Student: The target is YurZ, an alkylhydroperoxidase/carboxymuconolactone decarboxylase family protein from Micrococcales.

Target sequence: MDHSERLRRLVLDVQPEDPPCASATPVSLDARTRCLVRFAALVAVDASSPSVRHEIDHAVSEGASAEDIVDVLEAIGPLVGRAKVVTAAPRVAIALGVDLDLLGEY

Starting minibinder: STAEKIFKLIPKQIFLLLEEQGIDDLEEMKRDAKSIILSMPELTDSEKEKLIEGFYKMAEEIFAARNN

Predicted starting complex, target first:
């Protein structure tokens, strides 16, 4: 038997087919949006500062901007109550690393 | 800028909260907002001072616009 032929047989060992695309649970929300939804839920339940900070850091790591996070707070205020948003707002500012001292110099 | 948006967020939400509570007097609003800001444990005294000043300017502008 010719060694070249044996080598060709090894190369031609074709898989019968790709398995059917297994139905992963379809995720219509991207990771950034899911983080923002989780952040909103934490504000609604008056979650602790560390929990809120953690979810903000996660949302930023997934591409959320500071503007996105501010927009979420403004959007949920009428639904969850302004007091919960007022409580969360300074925690959000700190988590985003905003230097509030610099703004008074304009 | 991002910093400006966040700086405006805190006074804006406090103003809306106080309006929902039925406060419609400028000096009462200033007093209540100062108390809320001073009670925020996450902020330094300097940050609280700047937010109080920002709230006063914002509230004065809103009330002036309503009178004209």
């Amino acid at each position: 038997m010719d060694h070249s032929e044996r080598l060709r047989r090894l190369v031609l060992d074709v898989q019968p087919e790709d398995p059917p695309c297994a139905s992963a649970t379809p995720v219509s929300l991207d990771a950034r949006t899911r983080c923002l939804v989780r952040f909103a839920a934490l504000v609604a339940v008056d979650a602790s500062s560390p929990s809120v900070r953690h979810e903000i850091d996660h949302a930023v790591s997934e591409g959320a901007s500071a503007e996105d996070i501010v927009d979420v707070l403004e959007a949920i205020g009428p639904l969850v109550g302004r007091a919960k948003v007022v409580t969360a707002a300074p925690r959000v500012a700190i988590a985003l690393g905003v230097d509030l001292d610099l703004l008074g110099e304009y | 800028s991002t910093a400006e948006k966040i700086f405006k967020l805190i006074p804006k939400q406090i103003f809306l909260l106080l309006e929902e509570q039925g406060i419609d007097d400028l000096e009462e609003m200033k007093r209540d907002a100062k108390s809320i800001i001073l009670s925020m444990p996450e902020l330094t005294d300097s940050e609280k001072e700047k937010l109080i000043e920002g709230f006063y300017k914002m509230a004065e502008e809103i009330f002036a616009a309503r009178n004209n």

All structures and binding effects here are computed, not measured.

Rank the E4L, F7V, D32R mutant against this parent sequence: which binds more strongly?

Tutor: The mutant is predicted to be far stronger, and becomes the parent sequence. In the binder's first helix, F7 lay against target L100 and L103; the smaller V7 nestles among V98, L102 and L103, perhaps fitting that hydrophobic patch better. L4 only grazes the target, and position 32, in helix 2, stays clear. No single edit can be credited from this mutant alone.

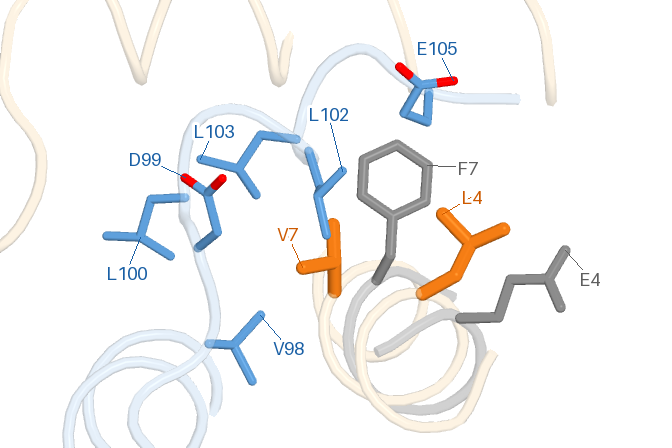
F7V and E4L near target V98, L102, L103 and E105, with old side chains gray, new ones orange and target residues blue. Each close-up shows one of several predicted models, with close polar atoms joined by dashes; the text counts only contacts that most of the models share.

Student: Would binding be better or worse after E20D, K57W and E61M?

Tutor: Far worse, by prediction, with no reliable pose. In the parent sequence, E20 forms a salt bridge with target R82, while K57 and E61 in helix 3 meet target Y106. Which edit matters is unclear.

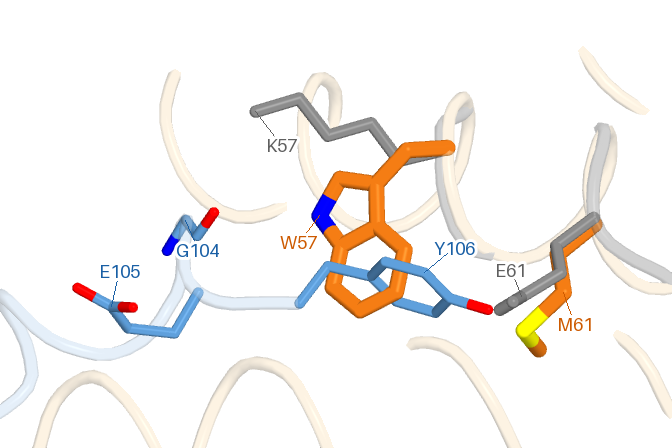
K57W and E61M, overlaid on the parent pose, near target Y106.

Student: Is binding impaired by Q13I, K50N and M58I?

Tutor: Yes, predicted binding is severely impaired. I13 in helix 1 cannot keep glutamine's hydrogen bond to target R82. In helix 3, N50 trades a salt bridge with target D101 for a hydrogen bond, and I58 loses target Y106. Each could contribute.

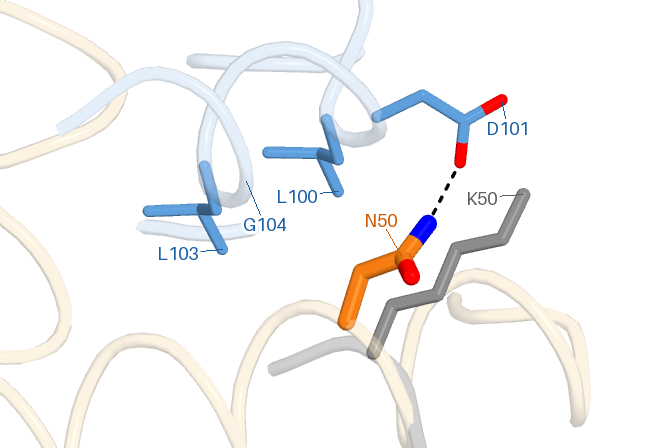
K50N near target D101 and L103.

Student: Claim: the V7F, Q13E, K57M mutant binds better than the parent sequence. Agree or disagree?

Tutor: Disagree; it is expected to bind far worse. E13 gains a salt bridge with target R82, but F7 leaves the hydrophobic patch for target G104, and M57 loses Y106. The new charge pair apparently cannot compensate.

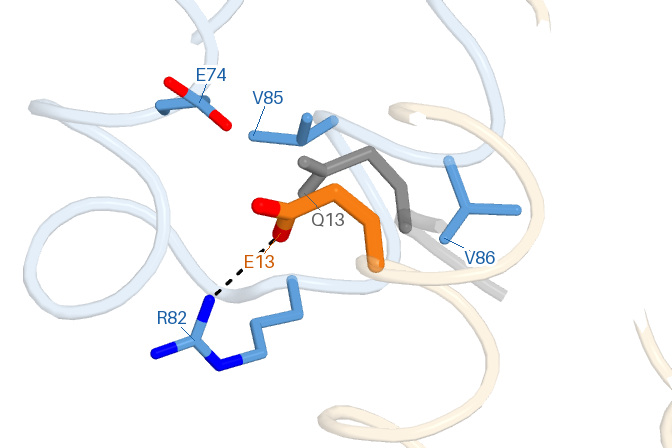
Q13E near target R82 and V85.

Student: Do K5L, E20D and E61Q do anything to binding?

Tutor: Not really; they are predicted to be neutral, so the parent sequence stays. L5 in helix 1 reaches target E67, Q61 only brushes Y106, and the shorter D20 still pairs with R82. That suggests E20D alone did not cause the earlier loss of the pose.

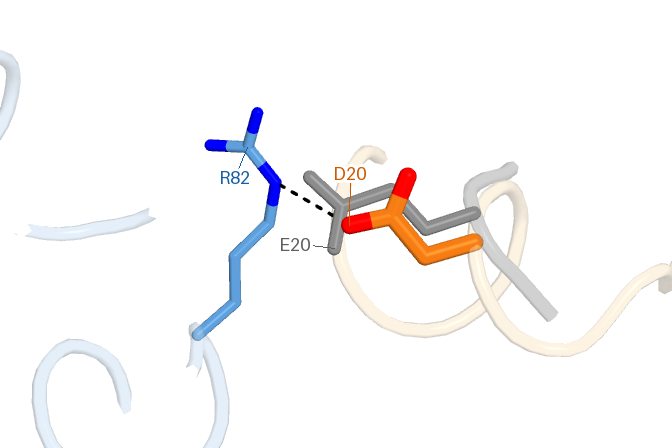
E20D beside target R82.

Student: After L9F, does the binder bind more or less avidly?

Tutor: More avidly, the prediction says, and this mutant becomes the parent sequence. L9 in helix 1 touched target V70, L73 and A89. Phenylalanine keeps those and adds E74 and V85, so its ring probably fills this largely hydrophobic surface more completely.

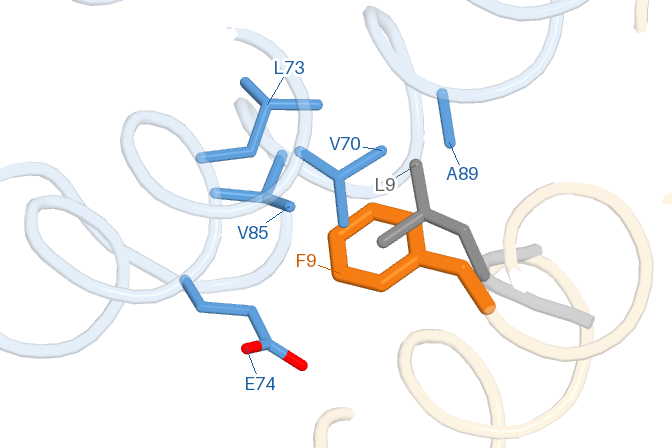
L9F among target V70, L73, E74, V85 and A89.

Student: Rank L51E against the parent sequence: which is stronger?

Tutor: The parent sequence, by a wide predicted margin; the mutant has no dependable pose. L51 in helix 3 rests against target L103. A charge probably suits that greasy contact poorly, and might also unsettle the binder's fold.

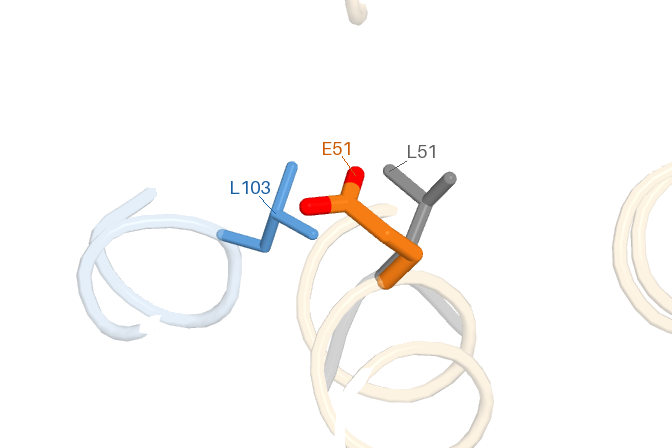
L51E, overlaid on the parent pose, beside target L103.

Student: Better or worse after K8L, K12N and E47W?

Tutor: Worse, in the prediction. In helix 1, L8 loses target Y106 and N12 gives up the salt bridge with E74. W47 in helix 3 reaches target A93 and I94 but leaves L103, while binder K50 loses D101 and L103. The losses seem to outweigh the gains.

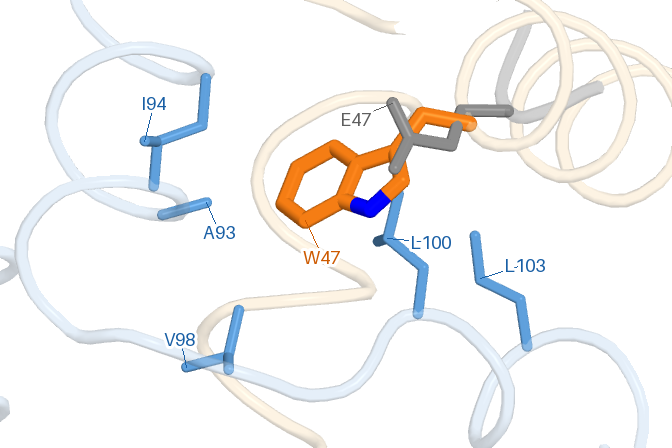
E47W near target A93, I94, L100 and L103.

Student: Does I6V impair binding?

Tutor: No, predicted binding is preserved, though the edit is not kept. Valine at this helix 1 position retains target A93 and V98 and adds L96, so a slightly smaller hydrophobic group seems sufficient.

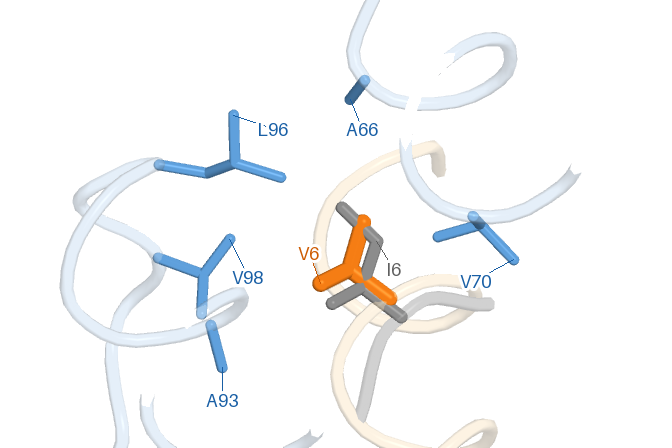
I6V near target A93, L96 and V98.

Student: Claim: V7S makes a better binder. Agree?

Tutor: Disagree; it is computed to bind worse. Valine sat against target L102 and L103, which the small, polar serine hardly reaches. Binder E47 and K50 also lose L103. This patch seems to need a nonpolar partner.

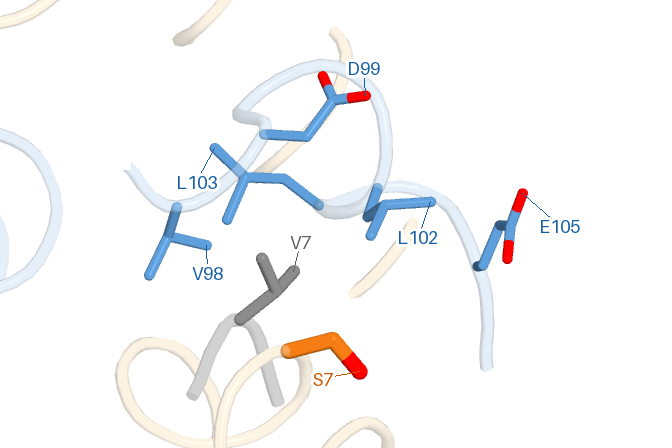
V7S near target L102 and L103.

Student: Does M40F do anything to binding?

Tutor: Not really; it is modelled as neutral and is not carried forward. This binder loop position keeps target P90 and adds V86, but the extra contact brings no evident benefit.

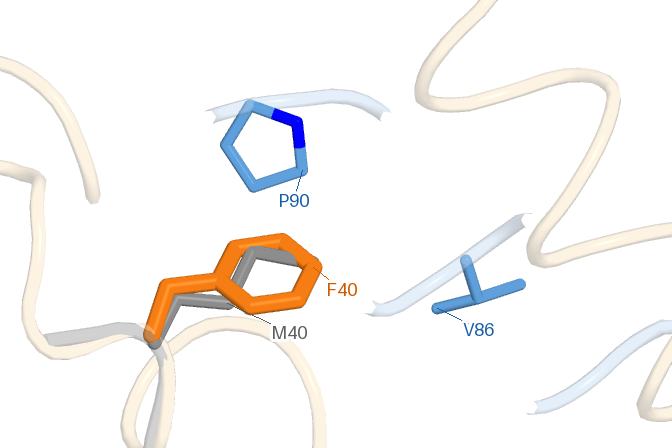
M40F beside target V86 and P90.

Student: More or less avid binding after K5Y, I14N and E47R?

Tutor: Far less avid, the prediction suggests, and no trustworthy pose emerges. K5 was peripheral, but I14 in helix 1 covered target V86, and E47 lay along L100 and L103. Making position 14 polar or reversing the charge at 47 could each be costly.

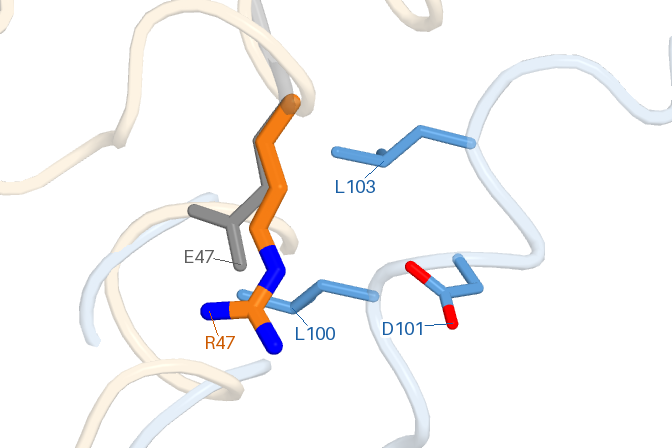
E47R, overlaid on the parent pose, near target L100, D101 and L103.

Student: Rank the A3I, Q13L, G54V mutant against the parent sequence.

Tutor: The parent sequence is predicted to bind far more strongly. L13 keeps target V85 but loses the hydrogen bond to R82. I3 in helix 1 makes no lasting contact, and V54 adds bulk to helix 3 near target L103, possibly crowding it. Their effects cannot be separated.

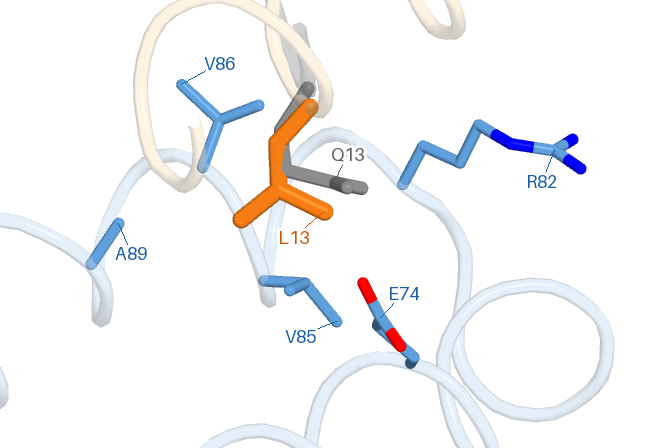
Q13L near target R82 and V85.

Student: Would the binder bind better or worse after E42R?

Tutor: Worse, by prediction. In the binder's loop, E42 forms a salt bridge with target R91 and touches I94. Arginine removes that pairing and probably repels R91; the neighbouring binder L43 also loses target P90.

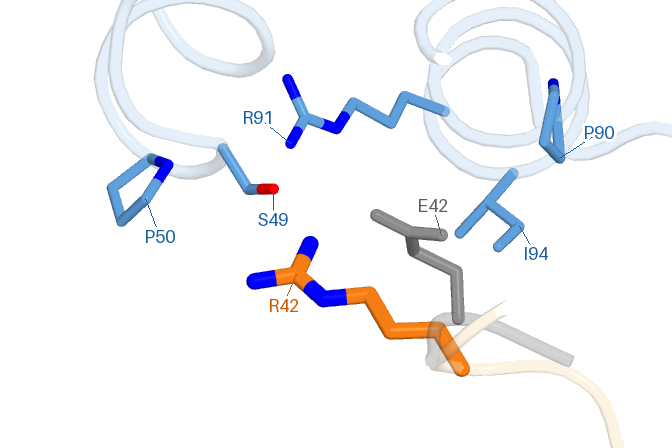
E42R near target P90, R91 and I94.

Student: Is binding impaired by E61D?

Tutor: No, it is expected to hold steady, and the parent sequence stays. D61 contacts target Y106 more than E61 did, but this part of helix 3 seems to contribute little.

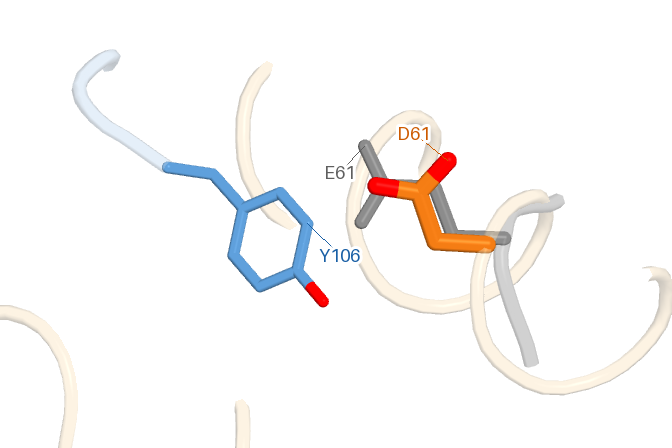
E61D beside target Y106.

Student: Claim: K8R, L43A and M58R improve binding. Agree?

Tutor: Disagree; predicted binding is far worse. R8 keeps target Y106, but the short A43 loses P90 and the charged R58 loses Y106. Those two missing hydrophobic contacts are plausible causes.

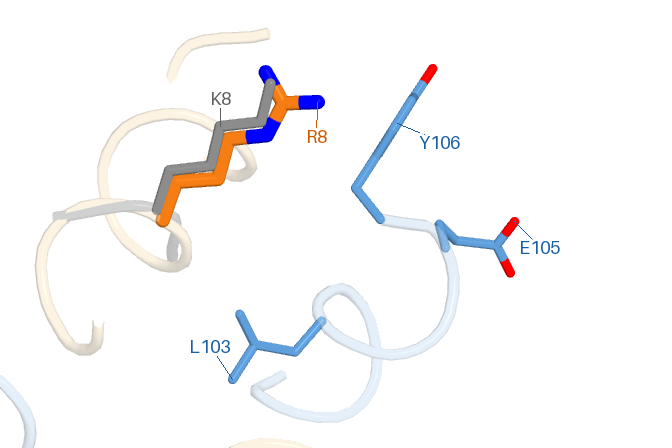
K8R near target Y106.

Student: Do L4V, K8F and L43M affect binding at all?

Tutor: Yes, they greatly weaken it in the prediction. F8 adds target L103, but V4 loses E105 and M43 shifts from P90 to L100. Binder E47 and K50 also lose L103, so the ring may be displacing existing contacts.

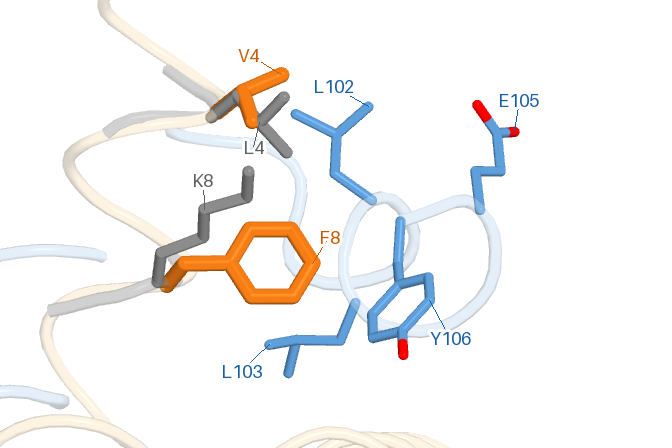
K8F and L4V near target L102, L103, E105 and Y106.

Student: After V7F alone, is binding more or less avid?

Tutor: Less avid, as modelled. F7 keeps target L103 but loses L102, and binder E47, K50 and L51 all lose L103. The ring probably crowds out helix 3, which suggests F7V contributed to the first mutant's gain.

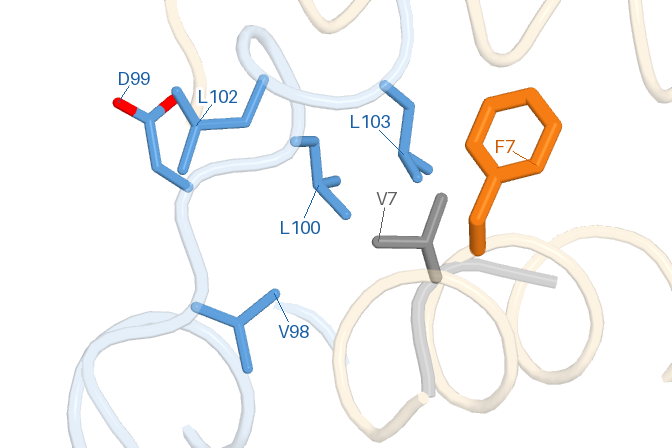
V7F near target L102 and L103.

Student: Rank E47F against the parent sequence.

Tutor: The parent sequence is predicted to be stronger. F47 keeps target L100 and swaps L103 for V98, while binder V7 loses L102 and L103, and K50 loses D101. As with tryptophan, a ring here seems to disturb its neighbours.

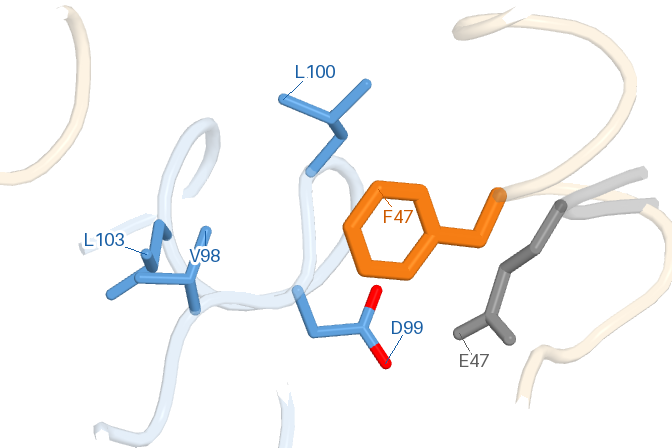
E47F near target V98, L100 and L103.

Student: Which design is best overall?

Tutor: The one carrying E4L, F7V, L9F and D32R. It has a confident modelled interface and is predicted to bind far better than the start.

Final sequence: STALKIVKFIPKQIFLLLEEQGIDDLEEMKRRAKSIILSMPELTDSEKEKLIEGFYKMAEEIFAARNN

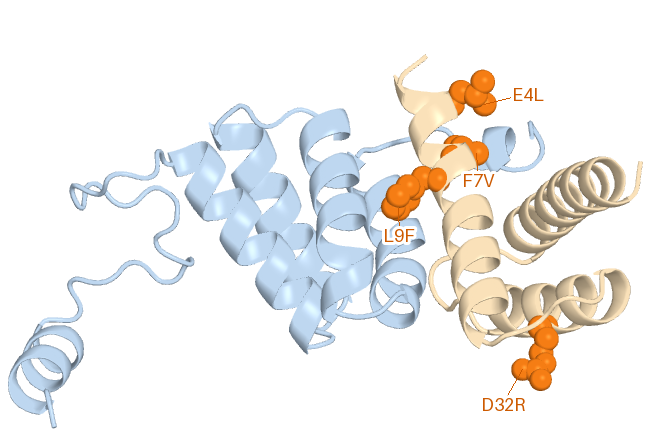
The final complex, target pale blue and binder pale orange, with side chains that differ from the start as orange spheres.

Student: What does this target want from a binder?

Tutor: The predictions favor a hydrophobic face on binder helix 1, sized to fit: phenylalanine at 9 against target V70, L73, V85 and A89, compact valine at 7 against L102 and L103, and isoleucine or valine at 6. They also favor leucine at 51 in helix 3 against target L103, and an acid at loop position 42 facing target R91.

Evidence from combined edits is less certain, but supports keeping binder I14, L43 and M58 as hydrophobic contacts, Q13 and an acid at 20 facing target R82, and lysines at 12 and 50 facing target E74 and D101. Binder positions 40 and 61 tolerate some change.

The predictions argue against rings at binder positions 7 and 47, serine at 7, an acid at 51 and arginine at 42. Extra contacts alone are no guide, especially when they disturb the binder side chains gathered around target L103.